Interviewer: The target is a YCII-related domain-containing protein from Trametes: MSASTPTLNLFHVYAVDKPDSQRTKHAAQHLAQNTPHFQSGVIRLGGALLPADTKSTDPDATTKLNGSFIIVQAESIDVVWGLIKKDVFYTSGEVWDLEKIFVTPVFIPLKEAKFY

The starting nanobody, numbered sequentially along its chain, is: QVQLQESGGGLVQPGGSLRLSCAASGLLFGWYSFGWFRQAPGKEREFVAMITSPPGRTDYADSVKGRFTISRDNGKNTVYLQMDSLKPEDTAVYYCAARLVLKPPSRDPSSYDSWGQGTQVTVSS

Modelled complex:
């Protein structure tokens, strides 16, 4: 638990992939870049988007990923954008549609969630 | 980038059981599919079992189907191989391997990105 860690603001990042996204090509670098952020607690939660007609339990769901979402704990929205703009999914120009990245402050009353 | 360490190997009599563990270091365990492979002396590394991302679709080599069970515990960042009804021909070094879930499932060792160092399983009277 983070009793000694100050509370920071929370932001939701929703990023849609380009139609011809090269997500698989850049995925390993993307995960490597973001591992320290999960370790430090800057990124509190993250995952990938699915097409509207795909269930997360479909056997081939992970071959159809078409976007990203993360919850970031940061001092300001500018810090969040700093993370986004350094991500290979942004800098490569080949994964995220840079006109469809949305950052919104969020309120999350649930302290913990477990999946799987 | 994921680092893997196997444990649980040893000497066991025919008909016995062992459970192998593969501890994965690092976060984002859920982004990987995992496989178990084995290599007997003088033979090529062969597919044993694999498990995909949750809910966890599994696949097994015919030679172990019904005797071995692969599972994963995402809370402990660990993959398991339960080996029952062991036979002398199961004697091998067993390796855990990982690949990203975005790639289709594969039995081909060359398609896996990360490997453990292996754990010896010996089935002998």
């Amino acid at each position: 638990m983070s009793a000694s860690t100050p509370t920071l603001n929370l932001f939701h990042v929703y990023a849609v992939d380009k139609p011809d996204s090269q997500r698989t090509k850049h995925a390993a670098q993307h995960l490597a870049q973001n591992t320290p952020h999960f370790q430090s607690g800057v990124i509190r939660l993250g995952g990938a988007l699915l097409p509207a007609d795909t269930k997360s339990t479909d056997p081939d769901a992970t071959t159809k990923l078409n976007g990203s979402f993360i919850i970031v704990q940061a001092e300001s929205i500018d810090v969040v954008w700093g993370l986004i703009k350094k991500d290979v999914f942004y800098t490569s120009g080949e994964v995220w549609d840079l006109e469809k990245i949305f950052v919104t402050p969020v309120f999350i009353p649930l302290k913990e969630a477990k999946f799987y | 980038q994921v680092q893997l360490q196997e444990s649980g190997g040893g000497l066991v009599q025919p008909g016995g059981s062992l459970r192998l563990s593969c501890a994965a270091s690092g976060l984002l365990f859920g982004w990987y599919s995992f496989g178990w492979f084995r290599q007997a002396p003088g033979k090529e590394r062969e597919f044993v079992a694999m498990i995909t991302s949750p809910p966890g679709r599994t696949d097994y080599a015919d030679s172990v189907k019904g005797r071995f069970t692969i599972s994963r515990d995402n809370g402990k960042n660990t993959v398991y191989l339960q080996m029952d009804s062991l036979k002398p021909e199961d004697t091998a070094v067993y390796y855990c391997a990982a690949r990203l879930v975005l790639k289709p499932p594969s039995r081909d060792p060359s398609s896996y990105d990360s490997w453990g160092q292996g754990t010896q399983v010996t089935v002998s009277s």

Designer: All structures and binding effects here are computed, not measured.

Interviewer: The first variant is L28→I + L100→M + L102→I + D113→E. Binder L28 touches target L31 and F38, L100 touches target A27 and A28, and L102 touches target R23, T24, A27 and L65. D113 has no steady contact. Is predicted binding tighter or looser?

Designer: Tighter, so all four mutations stay. I28 meets target T35 and F38, I102 keeps leucine's partners, and E113 remains unengaged. Binder M100 and Y32 gain target L31, while binder L27 loses target F38 and Q39. Fuller packing around L31 may help, but no mutation earns individual credit.

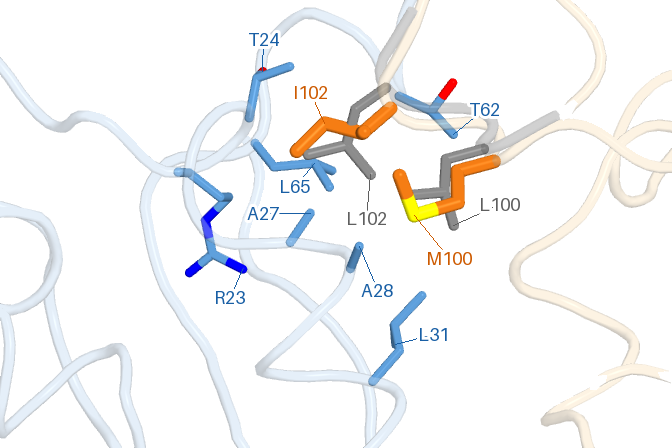
L102→I and L100→M, with old side chains gray, new ones orange, and target residues including A27, L31 and L65 blue. Throughout, dashed lines are the polar contacts of just the one model drawn; a bond that most other predictions lack is treated as absent in the text.

Interviewer: Binder Y32 rests on target L31, and R57 on target P59. Does Y32→R + R57→I compromise recognition?

Designer: Yes, severely, in the prediction. No reliable bound arrangement emerges, so contacts cannot explain it. Placing a charge beside a nonpolar leucine is one possible cost.

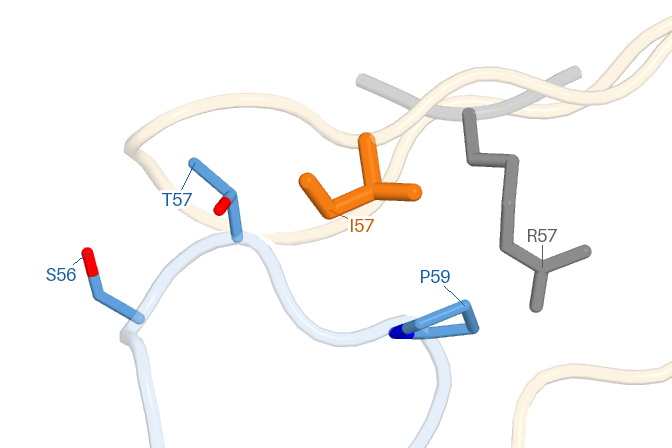
R57→I with target S56, T57 and P59.

Interviewer: Take G26→Q + P55→V + M100→K + V101→I. G26 grazes target T35 and Q39, and P55 target Y116. M100 covers target A27, A28 and L31, while V101 lies against target T62 and makes a backbone hydrogen bond to it. Is binding better or worse than in the best design so far?

Designer: Far worse, as computed, with no dependable pose. I suspect lysine's charge suits methionine's nonpolar patch poorly, though the mutations come together.

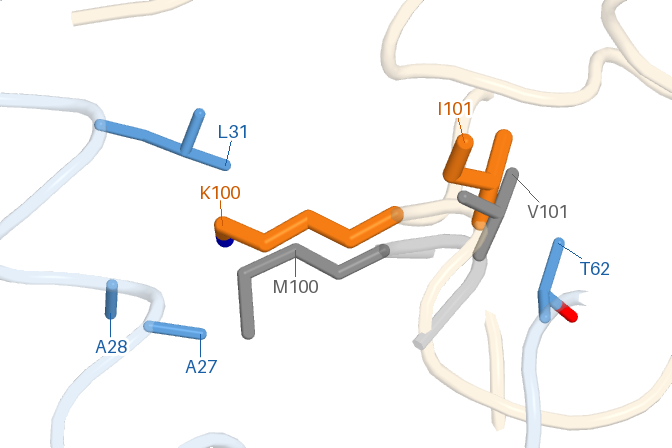
M100→K and V101→I with target A27, A28, L31 and T62.

Interviewer: What is V101→I alone likely to do, at that contact with target T62?

Designer: Likely nothing to predicted binding, so valine stays. Isoleucine preserves both the packing and the backbone bond, suggesting that the preceding loss involves the other mutations.

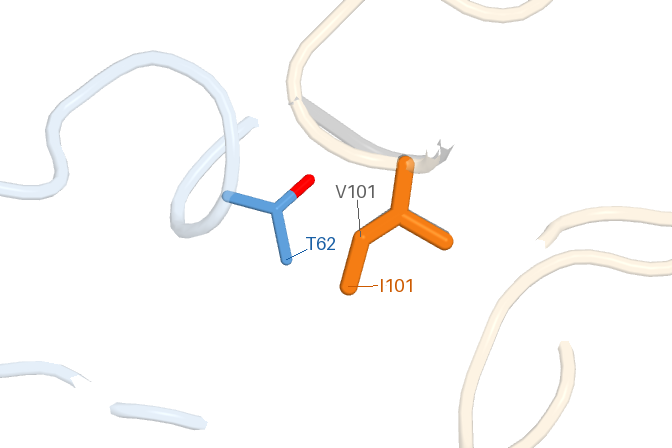
V101→I with target T62.

Interviewer: In I28→V + P55→N + R57→E + V101→T, the old residues respectively contact target T35 and F38, Y116 faintly, P59, and T62. Would you expect this to raise or lower binding?

Designer: Lower it sharply, most likely. The binder cannot be placed confidently. Reduced nonpolar surface or the reversed charge at binder position 57 could contribute.

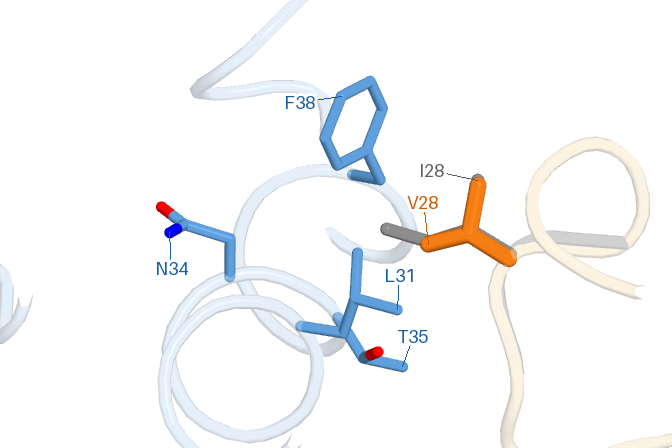
I28→V, laid onto the earlier design's pose, with target L31, N34, T35 and F38.

Interviewer: Binder G26 only brushes target T35 and Q39. Is the G26→N variant a tighter or looser binder?

Designer: Tighter, as modelled, making it the best design so far. N26 brushes the same residues, while binder K103 gains contact with target T24. The benefit may be indirect, since the local contacts don't explain it.

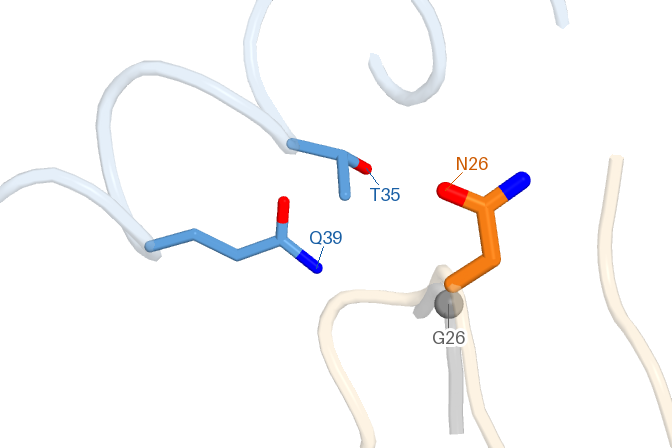
G26→N with target T35 and Q39.

Interviewer: Binder R99 has no lasting target contact, and P104 sits against target T63. Does R99→G + P104→N compromise recognition?

Designer: No, predicted recognition improves, and both carry forward. G99 makes no steady contact either, and N104 still meets target T63. Gaining glycine and losing proline might let this loop, CDR3, settle more comfortably, but the contacts reveal no cause.

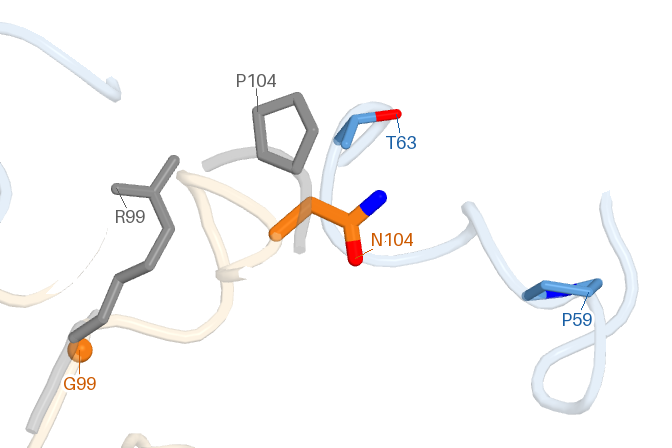
P104→N and R99→G with target P59 and T63.

Interviewer: Binder V101 holds target T62, while S111 has no steady partner. Tell me whether V101→I + S111→G leaves binding better or worse.

Designer: Neither; computed binding looks about equal, and the pair is not kept. Isoleucine again reproduces valine's contacts, and G111 stays unengaged, which probably explains the tie.

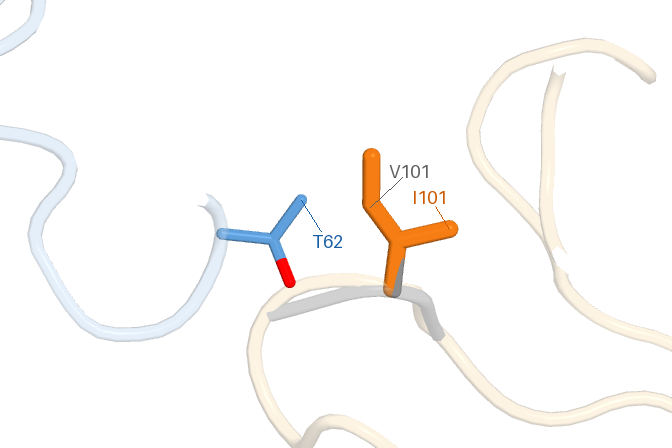
V101→I beside target T62.

Interviewer: Binder L27 skims target T35, and I102 nestles among target R23, T24, A27 and L65. What's L27→I + I102→V likely to do?

Designer: Likely diminish binding, according to the prediction. I27 only skims target T35 and Q39, and V102 keeps just target T24. Valine, one carbon smaller, seems too short to fill the site, although its effect isn't isolated.

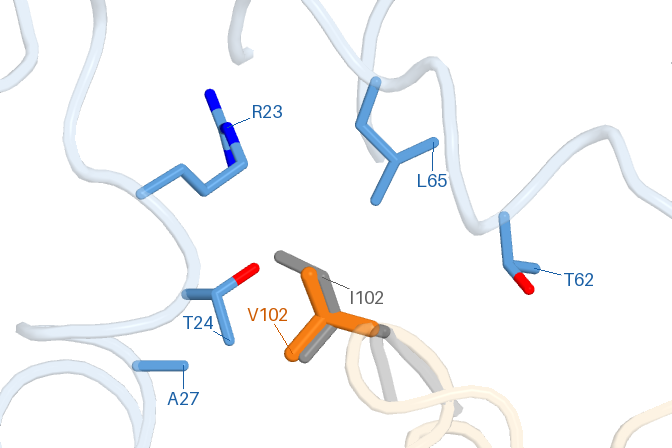
I102→V with target R23, T24, A27, T62 and L65.

Interviewer: Would I102→T alone, replacing that same well-packed isoleucine, be expected to raise or lower binding?

Designer: Lower it greatly, most likely. T102 makes only glancing contact with target T24, A27, T62 and L65. Binder R57 also loses its packing against target P59 and its hydrogen bond to that residue's backbone. Position 102 appears to need nonpolar bulk, perhaps to seat the whole binder.

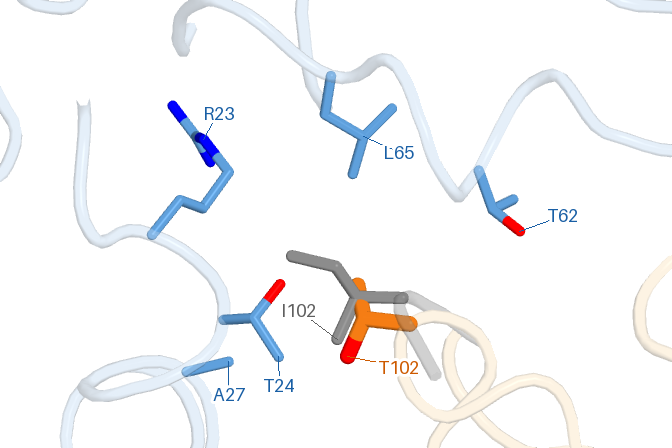
I102→T with target R23, T24, A27, T62 and L65.

Interviewer: Consider L27→T + I28→V + P55→K + I102→E. L27 grazes target T35, I28 lies against target N34, T35 and F38, P55 meets target Y116, and I102 has its four partners. Tighter or looser?

Designer: Much looser, as predicted. E102 retains only target L65, K55 loses steady contact, and binder R57 loses its bond to target P59. V28 meets target L31, T35 and F38, while T27 remains peripheral. Charge at position 102 is a plausible cause among several.

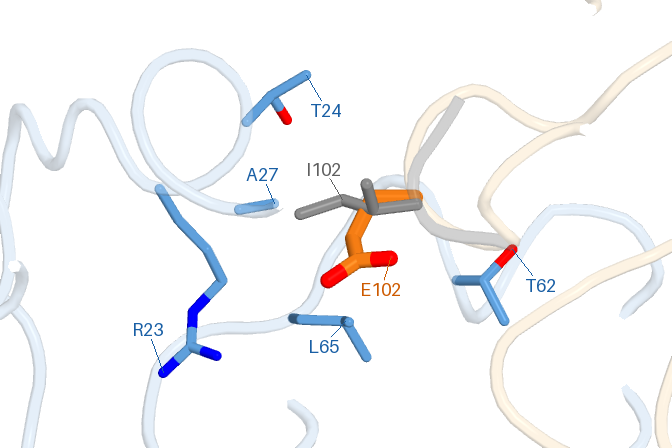
I102→E with target R23, T24, A27, T62 and L65.

Interviewer: R57→K + I102→N replaces the arginine bonded to target P59 and the isoleucine against target R23, T24, A27 and L65. Does it compromise recognition?

Designer: Yes, modelled recognition suffers badly, and no trustworthy complex emerges. Polar asparagine may share threonine's problem at position 102, though lysine could also contribute.

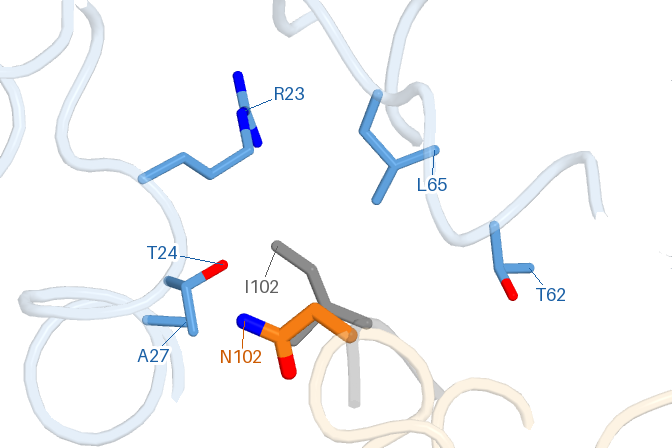
I102→N with target R23, T24, A27, T62 and L65.

Interviewer: Now N26→I + I28→Y + V101→I + K103→Y. N26 brushes target T35 and Q39, I28 contacts target N34, T35 and F38, V101 holds target T62, and K103 touches target T24. Better or worse?

Designer: Far worse in the prediction, with the pose uncertain. V101→I is tolerated alone, so suspicion falls on the others. The bulky tyrosines might crowd the target's helical surface.

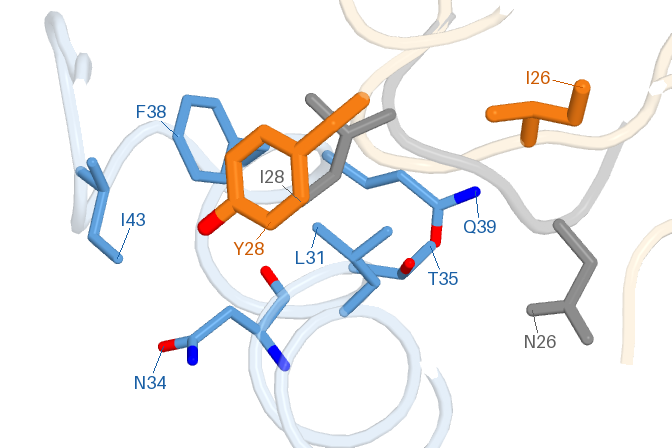
I28→Y and N26→I, laid onto the earlier design's pose, with target residues including N34, T35, F38 and Q39.

Interviewer: What's I28→L + P54→L + V101→L + I102→L likely to do? P54 rests on target Y116, and the others have their familiar contacts around target F38, T62 and A27, respectively.

Designer: Likely diminish predicted binding greatly. There is no convincing pose to explain why. Leucines at 28 and 102 occur in the starting design, so the trouble may lie with L54, L101 or the combination.

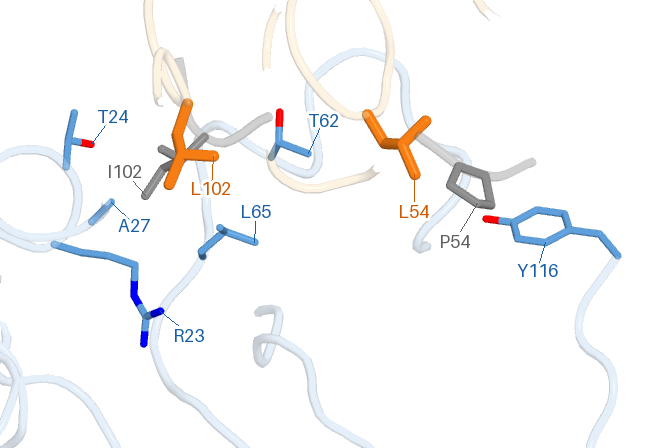
I102→L and P54→L with target residues including T24, A27, L65 and Y116.

Interviewer: Binder K103 leans on target T24, while Y112 has no consistent contact. Would K103→G + Y112→M be expected to raise or lower binding?

Designer: Lower it steeply, most likely. Neither new residue engages the target steadily, and binder N104 loses target T63. Glycine removes a contacting side chain and may loosen the loop, while replacing tyrosine might weaken its internal support.

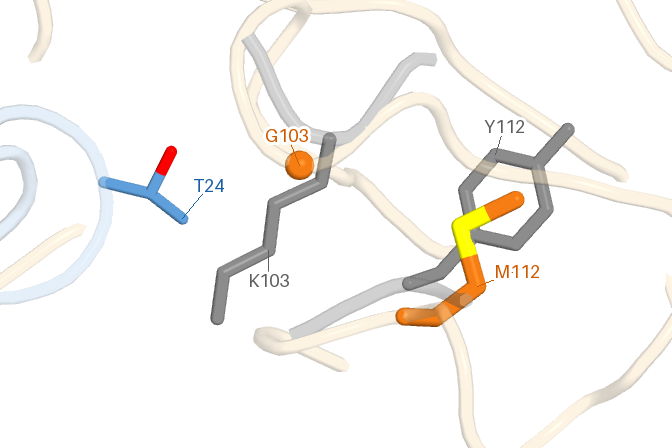
K103→G and Y112→M with target T24.

Interviewer: Which design comes out best overall?

Designer: The one carrying G26→N + L28→I + R99→G + L100→M + L102→I + P104→N + D113→E. It is predicted to bind far better than the start, with moderate confidence in its interface.

Its sequence is: QVQLQESGGGLVQPGGSLRLSCAASNLIFGWYSFGWFRQAPGKEREFVAMITSPPGRTDYADSVKGRFTISRDNGKNTVYLQMDSLKPEDTAVYYCAAGMVIKNPSRDPSSYESWGQGTQVTVSS

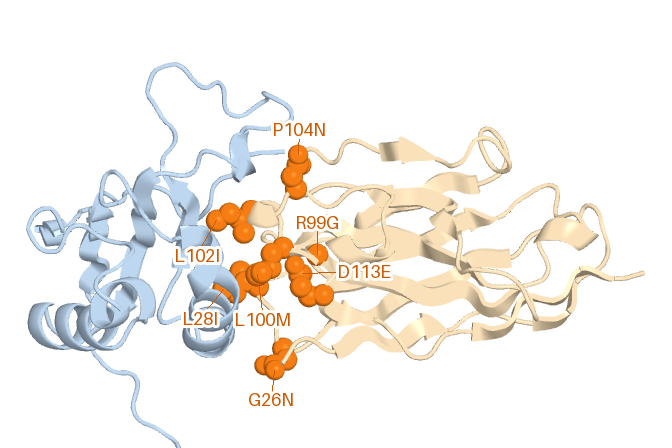
The final complex, with the target pale blue, the binder pale orange, and side chains that differ from the start as orange spheres.

Interviewer: What does this target want from a binder?

Designer: The predictions favor well-fitted nonpolar side chains along its helical surface. The clearest case is binder I102, against target R23, T24, A27 and L65. Binder M100 and the aromatic W31 and Y32 gather around target L31, while binder I28 meets target N34, T35 and F38. W31 is never varied, so its role rests on contacts alone.

Around that core, binder position 101 accepts valine or isoleucine, keeping the backbone bond to target T62. The favored design also places R57 on target P59, prolines 54 and 55 on target Y116, K103 on target T24, and N104 on target T63. At binder position 26, asparagine is preferred to glycine.

Above all, the predictions argue against smaller, polar or charged residues at binder position 102. More tentatively, because these mutations come in groups, they discourage charge near target L31, a large ring at binder position 28, and giving up binder R57 or K103.